# Reading a nanobody interface with KdsC through its mutations

The target is 3-deoxy-D-manno-octulosonate 8-phosphate phosphatase KdsC, from Pseudomonadota.

Target sequence: MPYNPLDTLPAEVRTRASRIRLACFDVDGTLTDGQLYYDHLGNESKAYFVQDGLGLKLIQRHGIVPVIITARDSASAARRGADLKIQTHVGVRDKLALLNQLCQREGIALDQVAFIGDDLPDITCLRVVGLAVAPADAHPWVAQSVHWQTPAGGGRGAARQLCDVLLAAGGHLEDVLAGVQP

Starting nanobody (VHH): QVQLVESGGGMVQPGGSLRLSCAASGFTFSEDAMHWVRRAPGKGPEWVSTISASGRNTYYADSVKGRFTISRDNAKNTLYLQMNSLKPEDTALYYCAKHGGGPIGDVDDLEYWGQGTQVTVSS

The predicted pose of the binder on its target:
């Protein structure tokens, strides 16, 4: 069967996805698999999934503002966002306050925001956004609180699948496939 | 006090161009998205265009896409609307508005300050 991001989505989720103008991505457990690698000096590293990066760039090119948000003061997240040229907020103490600020700056309402996250620190945002999403391996208390749980897990394509859904629901899928530059 | 003062309206023939300006004061202009809205005779308000605080994201009503261009100069606290290929249907009182928390295209929550600027397109 040809891949169609919308094929298994309830109609309400498709409608929510079609309204999205800004998409927020948590880092640990969403853009990554949730593992933290420490060395004996306390240096921390993470692994990011390449296909997620392209997904974020593709929604950006089609008028959906991607935002990377993390409560951790993560140098790797800041670097990943800079390399992709995607707005990135690290060390965020109050993610909901940041969402409200982003809405004011972009001229949108919270029902035009998608948020994907995997654990309890994301719940206040997930409860108020227009499209709440969790990776396949999100904590069960979060998974039961979202509109859509992605088939893929964090750092394994969950963020890419959200991007694919947003592009398809916004009517951009054919343009994306026709316009890809090597 | 938030103040928005529109200018640049006038009478033009179909196919003509006008550039509207909106001088803003009383708030941190560079932190807020801004909108243009118009009110044609006998009609309710119609959303025309939105620009993000940074100026990087712009949105247009279908009726004006390709003809109108929204822009802003955050150093001068000024919002602009360049209107090209004007049609009689564009005749309206044009207002700028500070974002009020609604979705793009929703005029119910927008703020209107001042009297607006009249644009009249007629043969």
């Amino acid at each position: 069967m040809p891949y169609n991001p919308l094929d298994t989505l309830p109609a309400e989720v498709r409608t929510r996805a079609s309204r999205i103008r800004l998409a927020c991505f948590d880092v640990d457990g969403t853009l990554t698999d949730g593992q933290l690698y420490y060395d004996h000096l306390g240096n921390e590293s993470k692994a990011y999934f390449v296909q997620d990066g392209l997904g974020l760039k593709l929604i950006q090119r089609h008028g959906i503002v991607p935002v990377i948000i993390t409560a951790r003061d993560s140098a790797s997240a800041a670097r990943r966002g800079a390399d992709l040229k995607i707005q990135t907020h690290v060390g965020v103490r109050d993610k909901l306050a940041l969402l409200n600020q982003l809405c004011q700056r972009e001229g949108i309402a919270l029902d035009q925001v998608a948020f994907i996250g995997d654990d309890l620190p994301d719940i206040t945002c997930l409860r108020v956004v227009g499209l709440a999403v969790a990776p396949a391996d999100a904590h069960p208390w979060v998974a039961q609180s979202v509109h859509w749980q992605t088939p893929a897990g964090g750092g394994r394509g969950a963020a890419r699948q959200l991007c694919d859904v947003l592009l398809a629901a916004g009517g951009h899928l054919e343009d994306v496939l026709a316009g890809v530059q090597p | 006090q938030v103040q928005l003062v529109e200018s640049g309206g006038g009478m033009v023939q179909p196919g003509g161009s006008l550039r509207l300006s909106c001088a803003a004061s009383g708030f941190t202009f560079s932190e807020d998205a801004m909108h243009w809205v118009r009110r044609a005779p006998g009609k309710g308000p119609e959303w025309v265009s939105t620009i993000s605080a940074s100026g990087r994201n712009t949105y247009y009503a279908d009726s004006v896409k390709g003809r109108f261009t929204i822009s802003r100069d955050n150093a001068k606290n000024t919002l602009y609307l360049q209107m090209n290929s004007l049609k009689p249907e564009d005749t309206a009182l044009y207002y700028c508005a500070k974002h009020g928390g609604g979705p793009i295209g929703d005029v119910d929550d927008l703020e209107y300050w001042g009297q607006g600027t009249q644009v009249t397109v007629s043969s």

The binder's three variable loops, CDR1 to CDR3, meet KdsC where a helix carrying Q104, R105 and E106 runs into a loop carrying G107, I108, A109 and Q112. Numbering is sequential along each chain and follows no antibody scheme.

All structures and binding effects here come from computation, not experiment. Each variant is made from the baseline, the best design so far, and compared with it.

## E31->Y

Problem: What happens when a tyrosine replaces this CDR1 glutamate?

Solution: Computed binding falls sharply, so E31 stays. The glutamate forms a salt bridge with target R105, whereas the variant has no reliable pose. Losing the negative charge opposite that arginine is a likely cause.

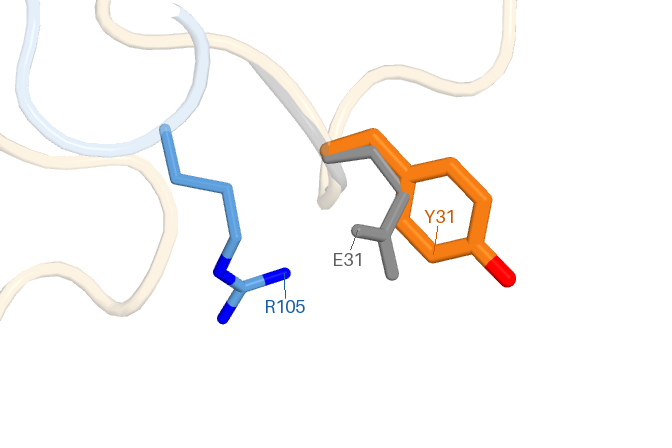
E31->Y laid onto the baseline pose beside target R105, with the old side chain gray, the new one orange and the target blue. Only one of the repeated predictions is pictured each time, with dashes for its possible hydrogen bonds; the discussion ignores those that don't recur across predictions.

## A33->Y

Problem: How does tyrosine fare in place of a small CDR1 alanine?

Solution: It sends computed binding far down, and alanine is retained. The backbone of binder A33 hydrogen-bonds to the backbone of target Q104; with tyrosine, the binder cannot be placed with confidence. Main chains this close probably leave little room for a ring.

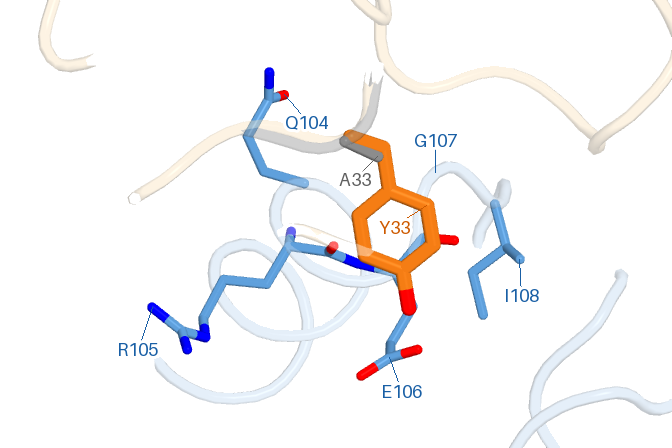
A33->Y laid onto the baseline pose, with target Q104, R105, E106, G107 and I108.

## I104->G

Problem: What follows from removing this CDR3 side chain altogether?

Solution: A large drop in computed binding follows, so the baseline holds. Binder I104 rests against target I108, and its backbone hydrogen-bonds to target Q112. The variant finds no dependable pose, perhaps because glycine both removes hydrophobic packing and loosens the loop.

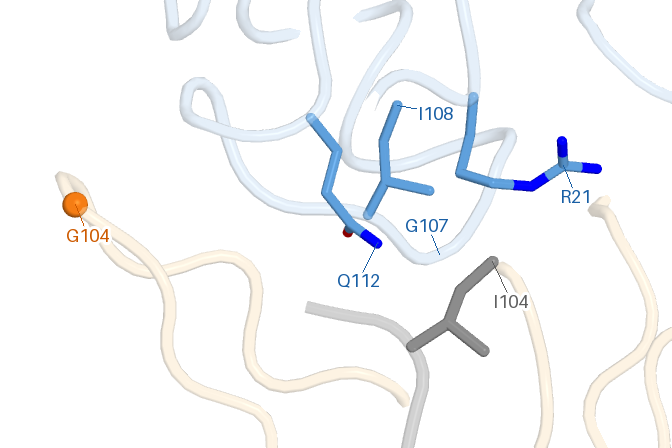
I104->G laid onto the baseline pose, with target R21, G107, I108 and Q112.

## Y59->W

Problem: Which way does computed binding move with a larger aromatic side chain in CDR2?

Solution: It goes down steeply, and tyrosine remains. Binder Y59 only grazes target R21 and E106, yet the tryptophan variant's placement is uncertain. Such light contacts do not explain so large a loss.

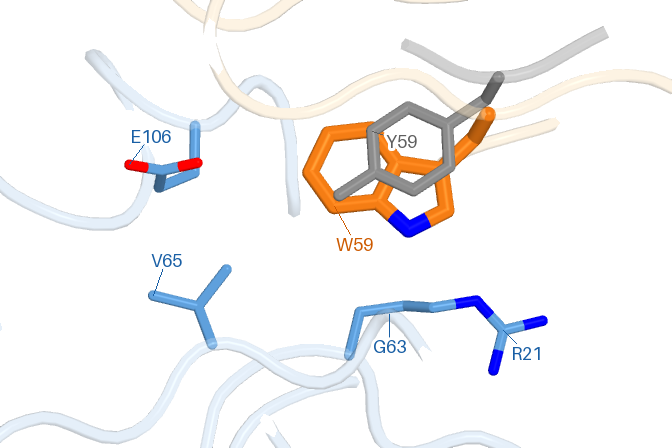
Y59->W with target R21, G63, V65 and E106.

## G102->Y

Problem: Suppose this CDR3 glycine becomes tyrosine. What changes?

Solution: Computed binding is much lower, and the mutation is set aside. Binder G102 brushes target G107, I108 and A109, while the variant has no trustworthy docking. The loop may need glycine's small size or its unusual backbone freedom.

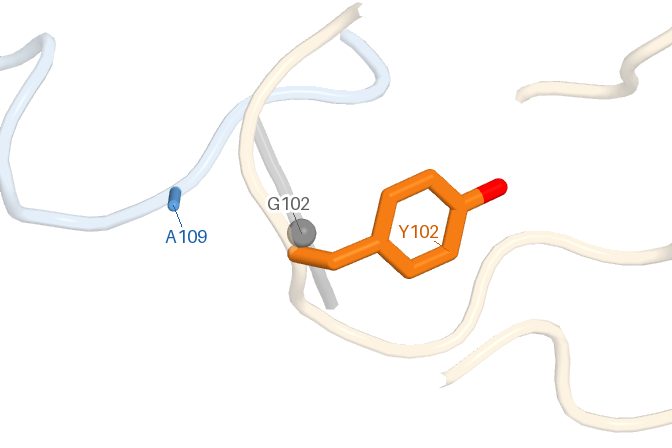
G102->Y beside target A109.

## P103->R

Problem: What comes of trading a rigid CDR3 proline for a long, positive arginine?

Solution: Computed binding goes up, and this variant becomes the baseline. Proline lies against target A109 and Q112. Arginine keeps the Q112 contact, settles against target D111 and forms a salt bridge with it. Next door, binder G102 gains a main-chain hydrogen bond with the backbone of target A109.

Together these gains appear to outweigh the new arginine's closeness to target R19, which is also positive.

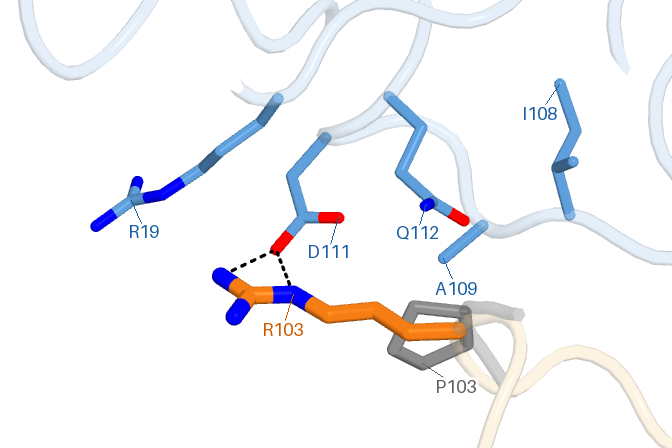
P103->R with target R19, I108, A109, D111 and Q112.

## N57->R

Problem: How does arginine compare with asparagine at this CDR2 position?

Solution: It raises computed binding and joins P103->R in the baseline. Binder N57 hydrogen-bonds to target E106, whereas arginine makes a salt bridge with that glutamate and also lies against V65 on a target strand. Its charged tip and long stem plausibly suit an acid with a hydrophobic neighbor.

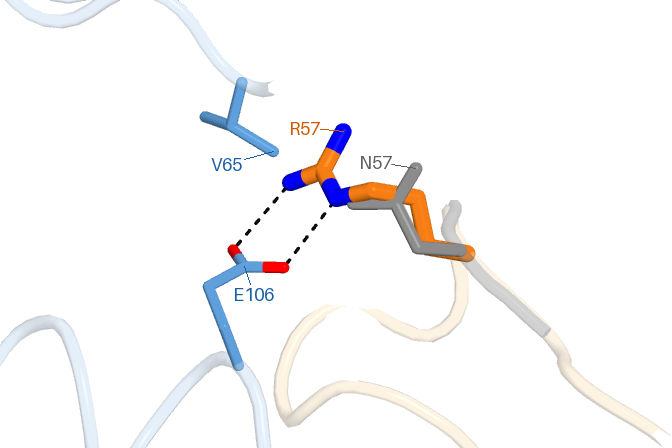
N57->R with target V65 and E106.

## G102->L

Problem: On this baseline, what does leucine do in place of CDR3's G102?

Solution: Computed binding drops a long way, so glycine is kept. Its backbone now hydrogen-bonds to that of target A109, but with leucine no convincing pose emerges. Aromatic and aliphatic replacements both fare badly, on different baselines, which suggests that this part of the loop cannot accommodate bulk.

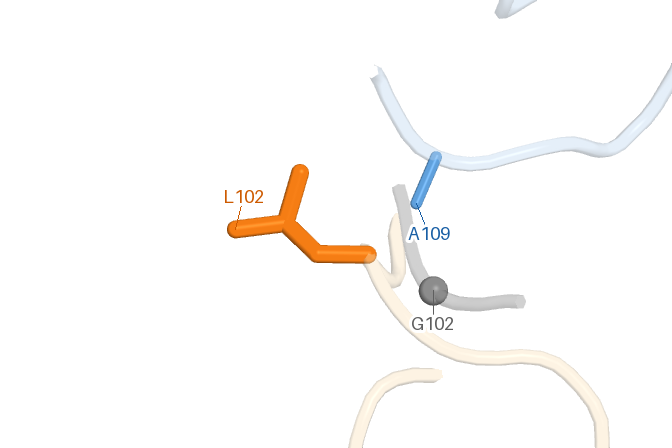
G102->L laid onto the baseline pose, beside target A109.

## R57->L

Problem: What if position 57 in CDR2 carries a purely hydrophobic side chain?

Solution: Computed binding goes down, and R57 stays. Arginine has its salt bridge to target E106 and its packing against target V65, while leucine hardly reaches either. Since arginine also outperforms asparagine, the advantage probably lies in combining reach with positive charge.

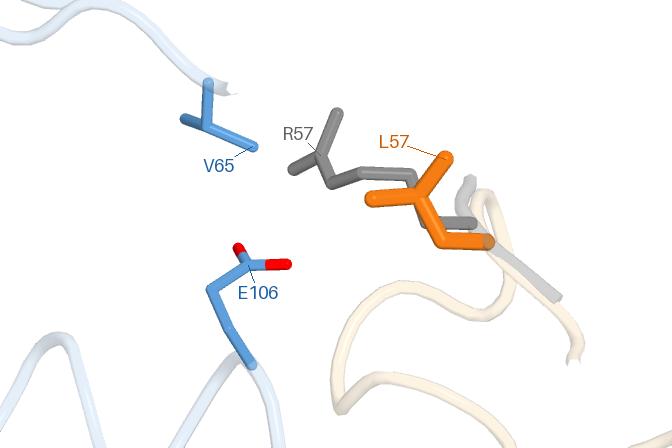
R57->L with target V65 and E106.

## G105->F

Problem: What is the effect of phenylalanine at this other CDR3 glycine?

Solution: The effect is a steep fall in computed binding, leaving the baseline unchanged. Binder G105 has no lasting contact with the target. Phenylalanine only skims target G107 and A109, and the binder shifts.

Binder R103 gains main-chain hydrogen bonds with target L110 and D111 and is no longer close to target R19. However, the backbone hydrogen bonds from binder H99 to target Q104 and from binder G102 to target A109 disappear. The rearrangement seems to cost more than it returns.

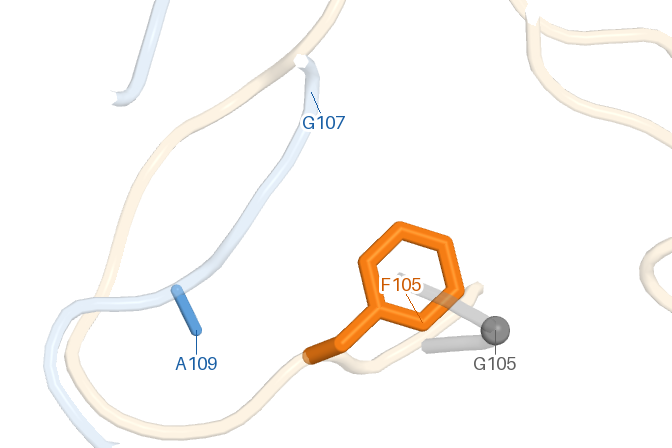
G105->F with target G107 and A109, the baseline binder laid onto the variant's pose.

## R103->D

Problem: What happens when the charge at this CDR3 position is reversed?

Solution: Computed binding plunges, so arginine remains. Binder R103 pairs with target D111 and touches target Q112; the aspartate variant has no well-defined pose. An acid might seem a match for nearby target R19, but losing the salt bridge and repelling D111 probably matter more.

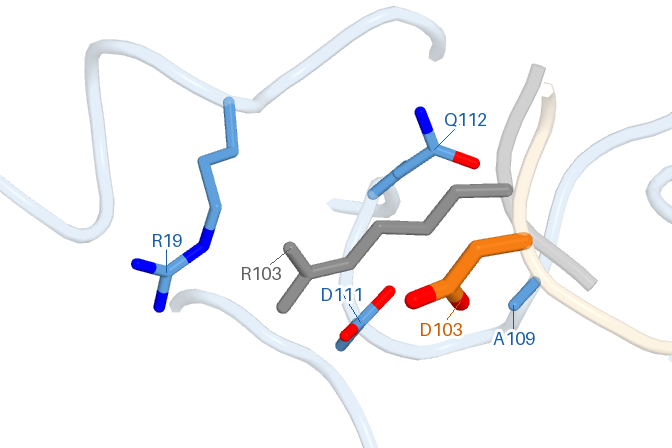
R103->D with target R19, A109, D111 and Q112.

## R103->S

Problem: How does a small, neutral serine do at the same position?

Solution: Serine lowers computed binding and is not carried forward. It hydrogen-bonds to target R19 and D111, avoiding the like-charge pairing but giving up the salt bridge and the packing against target Q112. Arginine thus beats proline and serine and far exceeds aspartate, consistent with D111 setting the charge preference here.

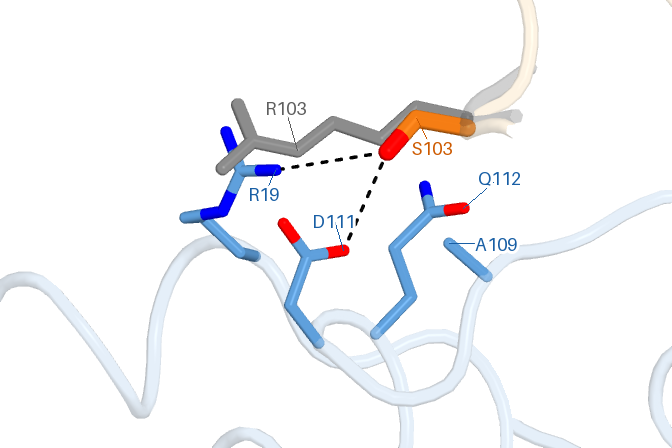
R103->S with target R19, A109, D111 and Q112.

## H99->I

Problem: What does a branched, nonpolar isoleucine do in place of this CDR3 histidine?

Solution: It takes computed binding far down, and histidine stays. Binder H99 nestles against target Q104, G107 and I108. Its backbone hydrogen-bonds to Q104, and its side chain to the backbone of I108. The variant cannot be positioned reliably, possibly because isoleucine has neither the flat shape nor the ring nitrogens.

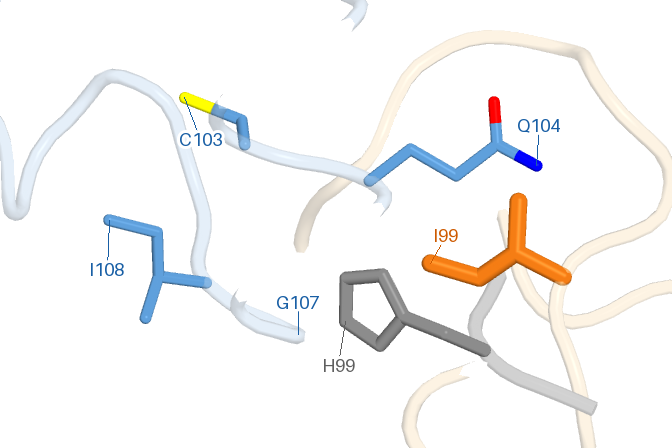
H99->I with target C103, Q104, G107 and I108.

## H99->Y

Problem: And what of tyrosine, which offers both a ring and a polar group?

Solution: Again computed binding falls heavily, and the baseline keeps H99. Histidine's fit against target Q104, G107 and I108 gives way to an uncertain pose. With isoleucine also faring badly, the likely requirement is a compact ring whose polar atom sits within bonding distance of the target I108 backbone.

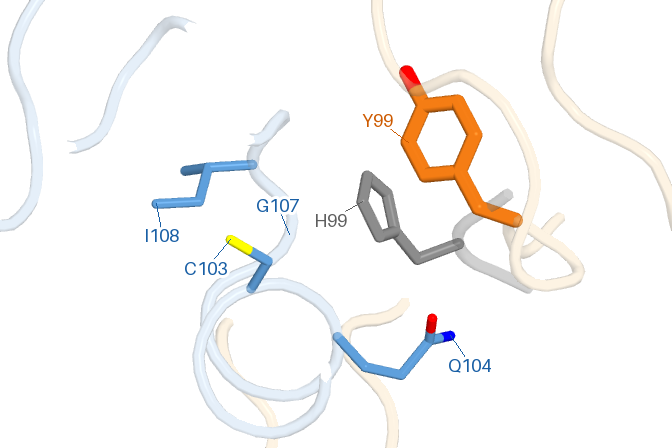
H99->Y laid onto the baseline pose, with target C103, Q104, G107 and I108.

## D32->T

Problem: What results when a neutral threonine replaces this CDR1 aspartate?

Solution: Computed binding rises, and the mutation enters the baseline. Binder D32 lies against target Q104 and hydrogen-bonds to it, whereas threonine makes only glancing contact. The contacts do not explain the gain, though threonine may be cheaper than a charged group to withdraw from water.

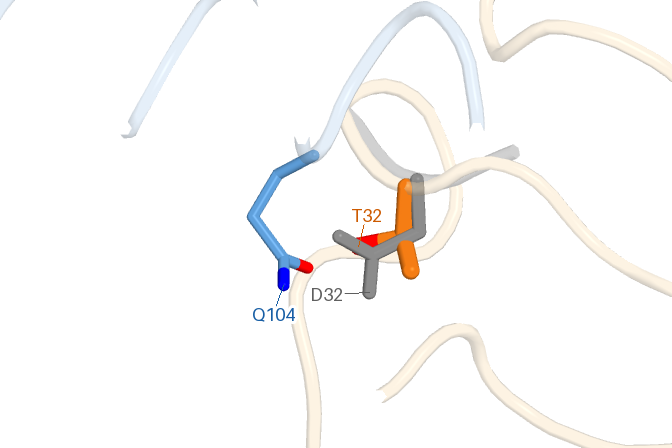
D32->T beside target Q104.

## D32->T/N57->R/P103->R

The best design overall carries these three mutations. Its computed binding is far above that of the start, and its interface is predicted with confidence.

Final sequence: QVQLVESGGGMVQPGGSLRLSCAASGFTFSETAMHWVRRAPGKGPEWVSTISASGRRTYYADSVKGRFTISRDNAKNTLYLQMNSLKPEDTALYYCAKHGGGRIGDVDDLEYWGQGTQVTVSS

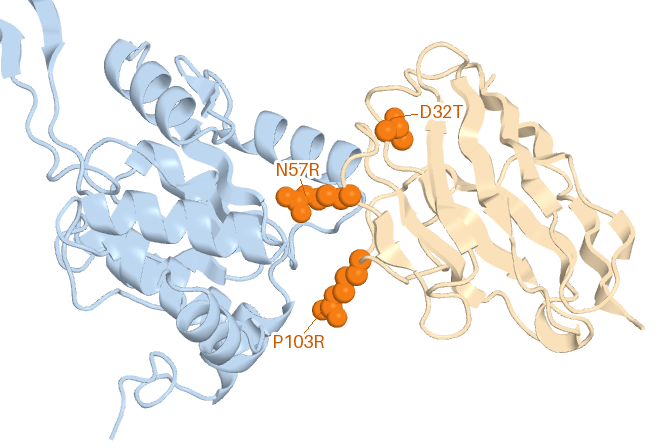
The whole final complex, with the target pale blue, the binder pale orange and the side chains of D32->T/N57->R/P103->R as orange spheres.

## What does KdsC want from a binder?

The predictions favor complementary charges across the site: binder E31 opposite target R105, binder R57 opposite target E106 and against V65, and binder R103 opposite target D111. Between them, they favor a close fit to the target's helix end and loop. Binder H99 supplies a compact polar ring and binder I104 a hydrophobic side chain, both against target I108. Binder A33, A53 and G102 bond backbone to backbone with target Q104, R105 and A109, respectively, although A53 is never varied. At binder position 32, threonine is preferred to aspartate despite making less contact.

On the binder, the predictions argue against added bulk at positions 33, 59, 102 and 105, against exchanging H99 for isoleucine or tyrosine, and against stripping the side chain from I104. They also disfavor giving up any of the salt bridges, or placing an acid at binder position 103, where it would face target D111.